# Shaping a minibinder against a DUF952 protein

The target was a DUF952 domain-containing protein from Pseudomonadota.

Target sequence: MTDETAYKILTAPQFAALQAGRFEGAPVDVADGYIHLSTAAQLDETLAKHFAGQDGLVIAAVPLAPLGEALRWEVSRGGALFPHFYGRLEMRHVSASTALSRDAQGRALLP

Starting binder, 70 residues in three helices: GLSYREYRRILRENFTREERRALMFRALRRAGYREQGEAWYLAFVRAFRRILLREYRRKLRNGRAYSIFR

The predicted pose of the binder on its target:
């Protein structure tokens, strides 16, 4: 058993598409053919490197166990393993979501 | 049109990472670079799928792709 949770960073339009059942991935997900997720430990780096200066972001919590065989841990930037979801992300996969906010140290608050 | 599974197969089996990223940027250029609501998002997805199919058909004609259809 694992109760590890990863996180999807979504723009407001992407989250709207997710809520409507029309989300097929962020542009990079669509191009790469899988959904990019971040662990809690990876989230702040991902935000800094790929989402700097963007407002209106939503953080969606995605428990990993239900993803089953569609979850793959693959090497990405910096040599670290990142969770990749080889399926269509839907609201049923999301355990919680919140608008991005940060603590006093600038770290993203998890939903 | 192509299903989600079908276009993922086309991408995985027939396009390098570099080619896939080039398709993404072409689709972003057609949809516009400023994300403005769900309509923009859907326009990006449609542009990406259309560009992908055009490039896939070109690759098939040139013997540089595998058909996923029988």
């Amino acid at each position: 058993m694992t109760d590890e949770t990863a996180y999807k960073i979504l723009t407001a339009p992407q989250f709207a598409a997710l809520q409507a059942g029309r989300f097929e991935g962020a542009p990079v997900d669509v191009a790469d053919g899988y959904i990019h997720l971040s662990t809690a430990a990876q989230l702040d780096e991902t935000l800094a490197k790929h989402f700097a200066g963007q407002d209106g972001l939503v953080i969606a919590a995605v428990p990993l166990a239900p993803l089953g065989e569609a979850l793959r841990w693959e090497v990405s930037r910096g040599g670290a393993l990142f969770p990749h979801f080889y399926g269509r992300l839907e609201m049923r996969h999301v355990s919680a979501s919140t608008a991005l906010s940060r603590d006093a140290q600038g770290r993203a608050l998890l939903p | 049109g192509l299903s989600y599974r079908e276009y993922r197969r086309i991408l995985r089996e027939n396009f390098t990472r570099e080619e896939r990223r080039a398709l993404m940027f072409r689709a972003l250029r057609r949809a516009g670079y400023r994300e403005q609501g769900e309509a923009w998002y859907l326009a990006f997805v449609r542009a990406f799928r259309r560009i992908l199919l055009r490039e896939y058909r070109r690759k098939l004609r040139n013997g540089r792709a595998y058909s996923i259809f029988r």

The site centred on a mostly nonpolar helical patch of target P27, V28, V30 and A31, flanked by acidic E24 and D32. It extended to the target helix bearing P13 and A17, and to the target loops around R22, G33 and G87.

All structures and binding effects here were computed rather than measured, and may be mistaken. Each round altered the current lead, the best design so far, and was compared with it. Residues belong to the binder unless labelled as the target's.

## The central patch and its flanks

Round 1 combined R8K, R21S and F44N. R8 had hydrogen-bonded to the backbone of target G33, R21 had formed a salt bridge with target D32, and F44 had covered target P27 and V30. Much weaker binding was computed, and the binder could not be placed reliably. Putting polar asparagine over a nonpolar patch was a plausible cause, although the substitutions were not separated.

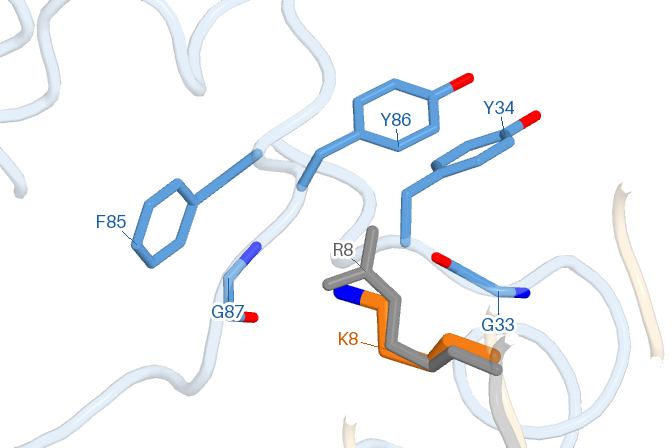
R8K beside target G33, Y34 and Y86, with the old side chain gray, the new one orange and target residues blue. In every panel, a dashed line is a polar contact in that particular model; the discussion ignores those that don't recur across predictions.

Round 2 paired Y7R with G37E. Y7 had made no lasting contact, and G37 had grazed target P13. With this pair, the binder was expected to bind less tightly. R7 formed a salt bridge with target E24, but E35 lost its contacts with target T11 and P13, and E38 left target A17. Glutamate at 37 may have unsettled an already acidic stretch.

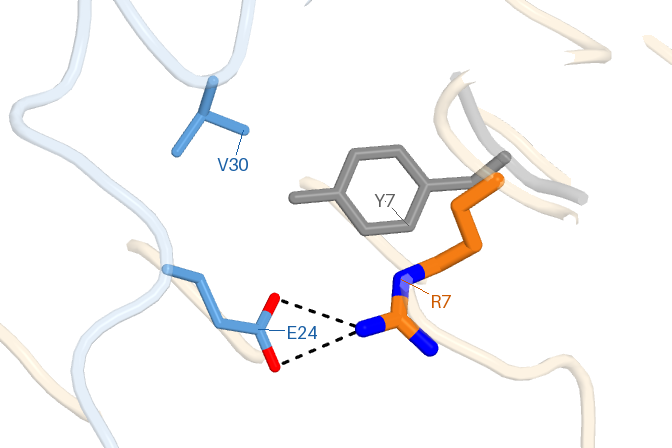
Y7R with target E24 and V30.

Round 3 combined Y7R with R5E and V45L. Of the old residues, only V45 had reached the target, lightly, at its E24. Owing to these substitutions, the modelled complex strengthened greatly, and the variant became the current lead. R7 again paired with target E24, L45 rested against the same glutamate, and E5 brushed target G87 and R88. R12 gained a hydrogen bond to the backbone of target G33. Leucine's longer reach and less positive charge near target R88 may both have helped.

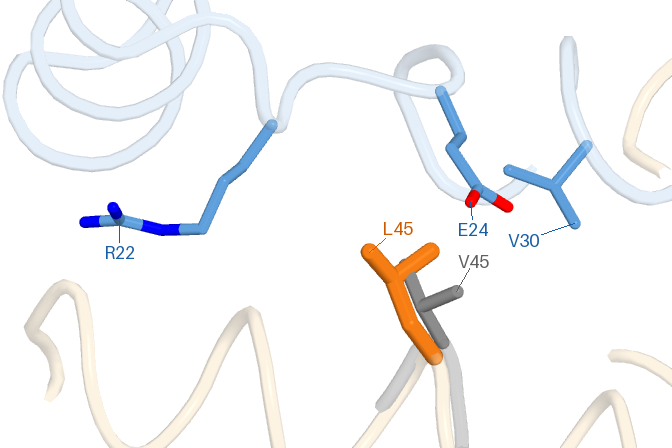
V45L with target R22, E24 and V30.

Round 4 introduced Y4N, R20Y, M24L and Y41Q. Y4 had lain against target E24, G87 and R88, R20 against target A31, and M24 over the central patch. Y41 had contacted target Q14, A17 and F23 while hydrogen-bonding to the backbone of target E24 and G25. The set severely compromised predicted affinity. The binder adopted a different pose, with Q41 on target E24 and V30, Y20 bonded to target D32, and N4 and L24 scarcely engaged. Shrinking both tyrosines probably removed surface that had positioned the binder.

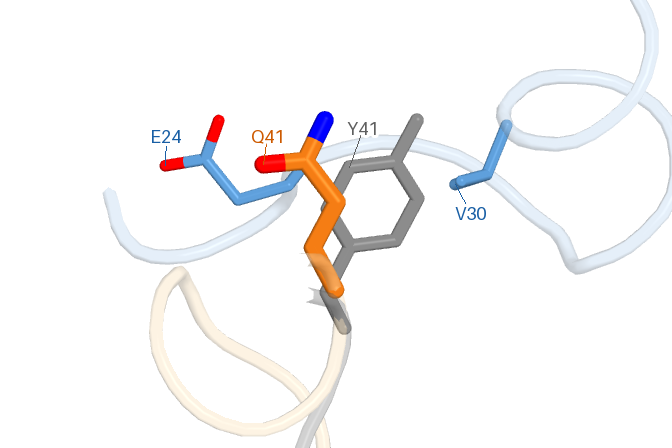
Y41Q with target E24 and V30, the old binder superimposed on the new pose.

Round 5 paired M24L with G37S. M24 had covered target P27, V28 and A31, while G37 had skimmed target P13. Tighter binding was computed, and both substitutions were carried forward. Each new residue kept its predecessor's contacts, but W40 replaced L28 against target P27. A small repacking may have contributed, though the contacts offered no clear explanation.

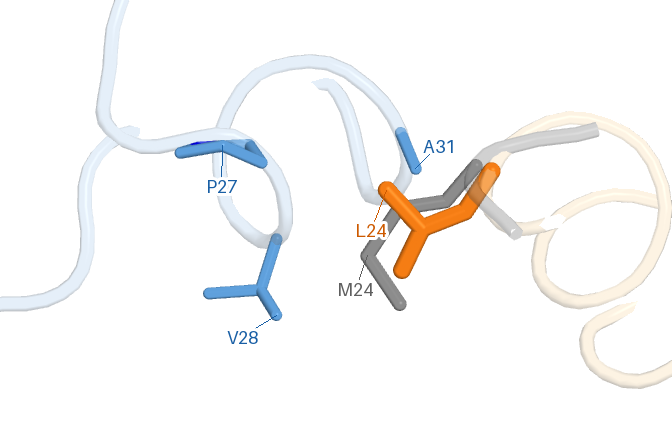
M24L with target P27, V28 and A31.

## Binder helix 3 and its neighbours

Round 6 tested S37W and Y41E. S37 had lightly touched target P13, and Y41 had spanned target Q14, A17, F23 and G25. With these changes, the binder was expected to bind less tightly. W37 settled against target P13 and Q14, but E41 held no stable contact. A short, charged side chain probably preferred water to the surface the ring had covered.

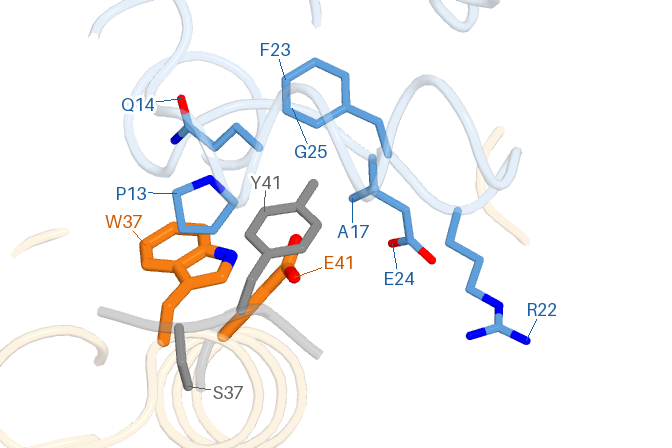
Y41E and S37W with target P13, Q14, A17, F23 and G25.

Round 7 made the binder substitutions L28M, A31V and R49H. L28 had grazed target P27, the binder's A31 had made no steady contact, and R49 had formed a salt bridge with target E24. The modelled complex stayed about as stable as before, and the current lead was retained. M28 and V31 lay off the target, while H49 hydrogen-bonded to target E24, suggesting that a polar partner could stand in for a charged one.

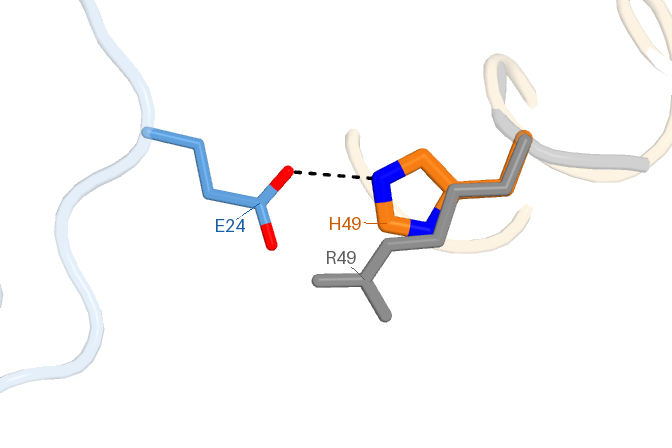
R49H with target E24.

Round 8 combined Y41L and R49K. Y41 had supplied ring packing and hydrogen bonds to the backbone of target E24 and G25, and R49 had paired with target E24. The substitutions left predicted affinity about the same and were not adopted. K49 preserved the salt bridge, and L41 leaned on target P13 and Q14. The tyrosine's hydrogen bonds thus seemed dispensable when nonpolar packing remained, although new bonds from R12 to target Y86 and from E38 to target A17 may have compensated.

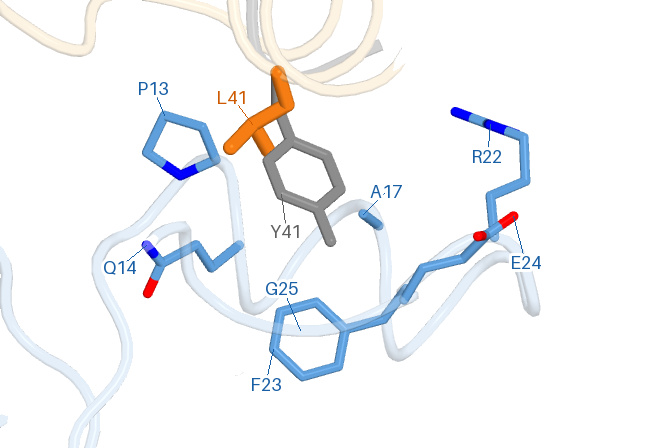
Y41L with target P13, Q14, A17, E24 and G25.

Round 9 introduced N14F, L28M, L42F and N62Q. L42 had rested on target R22, L28 had brushed target P27, and neither asparagine had engaged the target. Tighter binding was computed, and all four entered the current lead. Of the new residues only F42 made steady contact, covering target A17 as well as R22. Its broad ring was a likely contributor, but R12 also gained contacts with target D32 and Y34, while E38 lost its salt bridge to target R22.

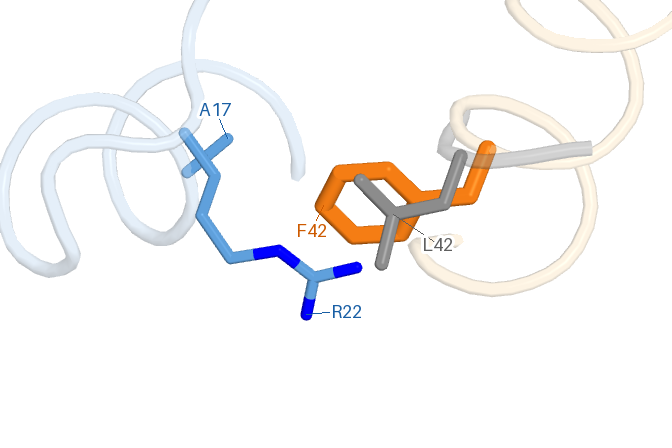
L42F with target A17 and R22.

Round 10 combined S37L, E38H, Y41T and F48I. S37 and E38 had lain by target P13, Y41 across target Q14, A17 and F23, and F48 on target V30 and A31. With this set, the binder was expected to bind far less tightly. No dependable arrangement of the complex emerged. Smaller, beta-branched residues may have both reduced packing and destabilized helix 3.

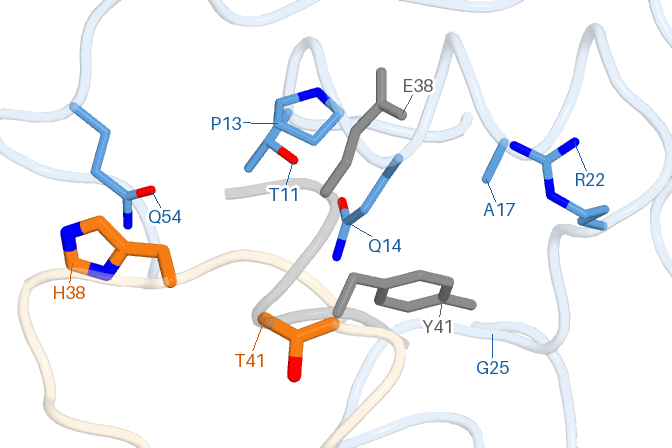
Y41T and E38H with target P13, Q14, A17, R22 and G25.

## Binder helix 1 and the aromatic face of helix 3

Round 11 tested Y4N, R12E and F44M. Y4 had hydrogen-bonded to the backbone of target G87, R12 to that of target D32, and F44 had covered target P27 and V30. Owing to these changes, the modelled complex weakened greatly. N4 made only glancing contact, M44 touched target P27 alone, and R7 lost its salt bridge to target E24. A new salt bridge between E12 and target R72 apparently could not offset those losses.

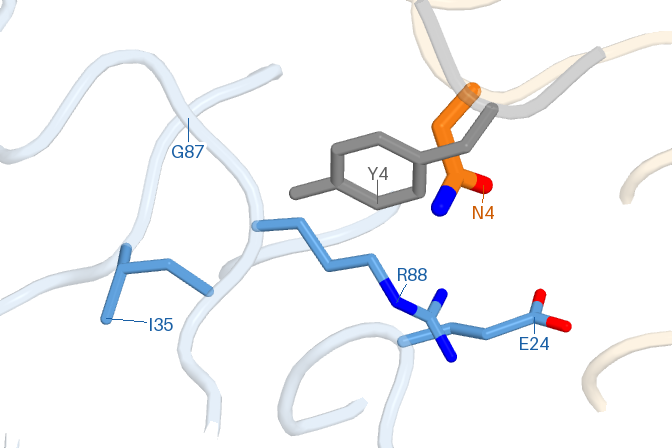
Y4N with target E24, I35, G87 and R88.

Round 12 introduced E5Y, R7N, R21W and F42W. E5 had skimmed target G87 and R88, R7 had paired with target E24, R21 had sat near the like charge of target R77, and F42 had covered target A17 and R22. The set compromised predicted affinity. Y5 and W42 kept the earlier contacts, whereas N7 and W21 made none that lasted. Losing the R7 salt bridge was a reasonable suspect.

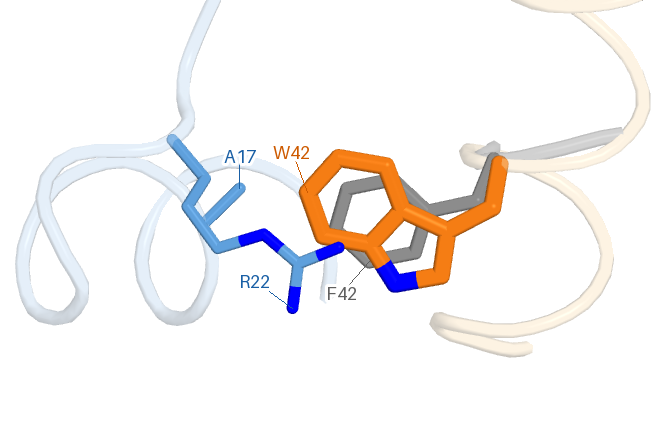
F42W with target A17 and R22.

Round 13 combined Y4Q, L11I and L45E. Y4 had spanned target E24, G87 and R88, L11 had met target A31, and L45 had rested on target E24. Much weaker binding was computed. Although I11 reached further, to target D32 and G33, Q4 retained only target E24, and E45 placed a negative charge beside that glutamate. Repulsion probably compounded the loss of the ring.

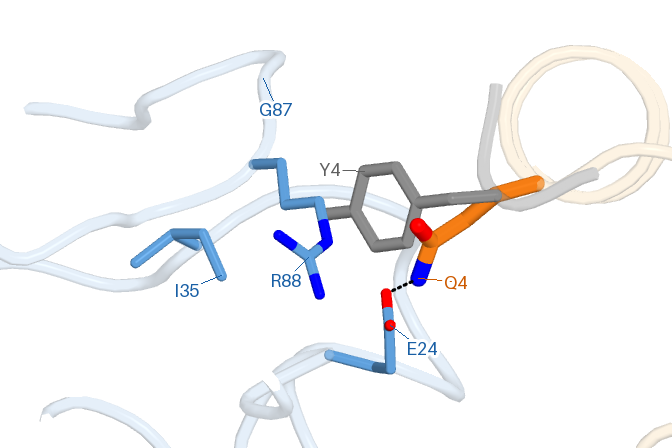
Y4Q with target E24, I35, G87 and R88.

Round 14 tried Y4Q with R12N, F44W and F48V. Y4 had bonded to target G87, R12 had lain along target G33, Y34 and Y86, and the phenylalanines had covered target P27, V30 and A31. With these substitutions, the binder was expected to bind far less tightly. Q4 hydrogen-bonded to target R88, N12 bonded to target G33, and W44 kept the old contacts. However, V48 hardly reached target V30, and L11 left target A31. New hydrogen bonds seemed a poor exchange for lost packing.

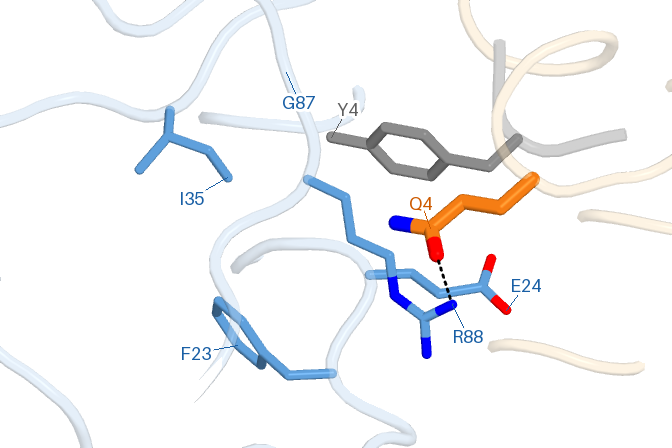
Y4Q with target F23, E24, I35, G87 and R88.

Round 15 introduced Y4K, R7Y, R21W and F44V. Y4 had lain against target G87 and R88, R7 had paired with target E24, R21 had neighboured target R77, and F44 had covered target P27 and V30. Owing to this set, the modelled complex weakened sharply, leaving no trustworthy pose to inspect. Removing the rings at 4 and 44 together with the charge at 7 probably stripped away too much support.

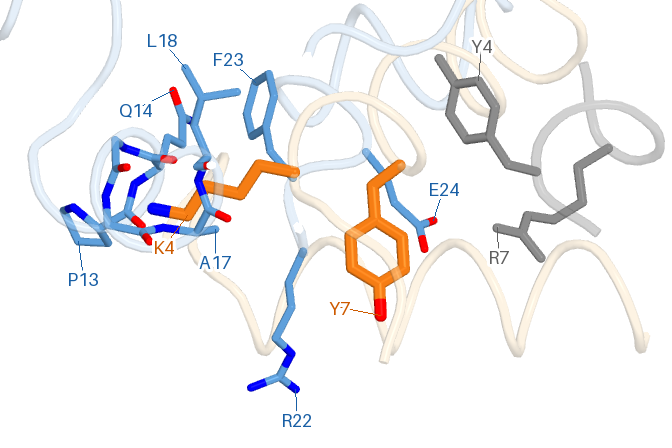
Y4K and R7Y, with the variant superimposed on the earlier design's pose and target R22, F23 and E24 among the residues drawn.

## Around target V30 and A31

Round 16 combined R8L, R20I and F44I. R8 had contacted target G33 and Y86, R20 target A31 and D32, and F44 target P27 and V30. The substitutions severely compromised predicted affinity. L8 kept only target G33, I20 kept only target A31, and I44 lost steady contact altogether. Being nonpolar was apparently insufficient at position 44, where reach and shape also seemed to matter.

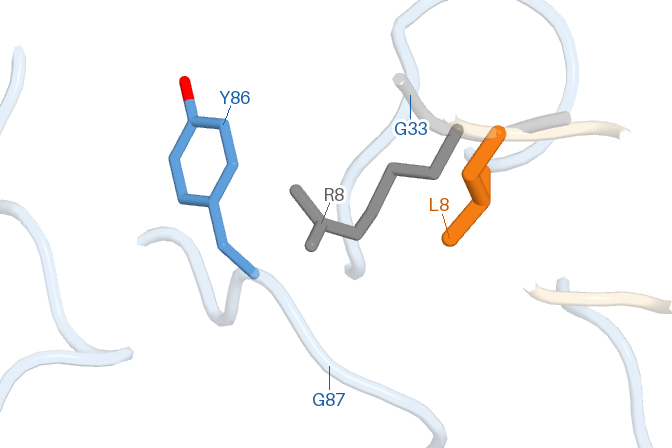
R8L with target G33, Y86 and G87.

Round 17 paired F42E with F48V. F42 had covered target A17 and R22, and F48 target V30 and A31. Much weaker binding was computed. E42 formed a salt bridge with target R22, but V48 touched only target V30, and L11 again left target A31. Exposed ion pairs compete with water, so this one probably repaid little of the lost aromatic packing.

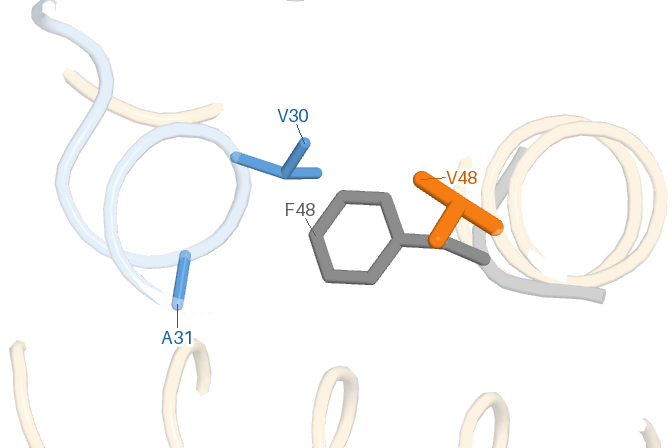
F48V with target V30 and A31.

Round 18 tested R8A and L24M. R8 had rested on target G33 and Y86, and L24 on target P27, V28 and A31. With this pair, the binder was expected to bind about as tightly, and the current lead stood. A8 still touched target G33, M24 matched the leucine's contacts, and R20 gained a salt bridge with target D32. Unless opposing effects cancelled, position 8 did not need arginine and position 24 accepted either nonpolar residue.

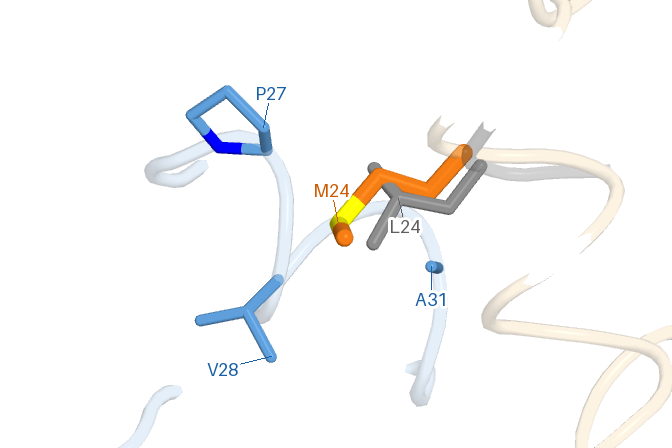
L24M with target P27, V28 and A31.

## The interface as a whole

The best design was the lead established in round 9, predicted to bind far more tightly than the start. It carried R5E, Y7R, N14F, M24L, L28M, G37S, L42F, V45L and N62Q, and its interface was modelled with confidence.

Final sequence: GLSYEERRRILREFFTREERRALLFRAMRRAGYREQSEAWYFAFLRAFRRILLREYRRKLRQGRAYSIFR

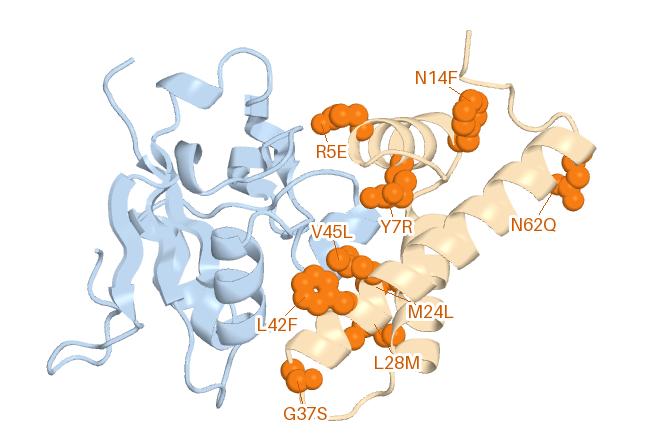
The final complex, with the target pale blue, the binder pale orange and side chains that differ from the start as orange spheres.

The predictions favored broad nonpolar cover of the target's central patch, supplied by binder F44 and F48 with leucine or methionine at 24. Around it, they favored tyrosine at 4 against target G87 and R88, phenylalanine at 42 over target A17 and R22, and tyrosine or leucine at 41. Target E24 was best met by arginine at 7, leucine at 45 and a positive or hydrogen-bonding residue at 49, while arginine at 12 followed the target loop around G33.

They disfavored polar replacements at 4 and 41, smaller side chains at 44 and 48, an acid beside target E24, and trading aromatic packing for a new salt bridge. Because every round changed several residues, these preferences remained inferences, firmest where the same pattern recurred in different combinations.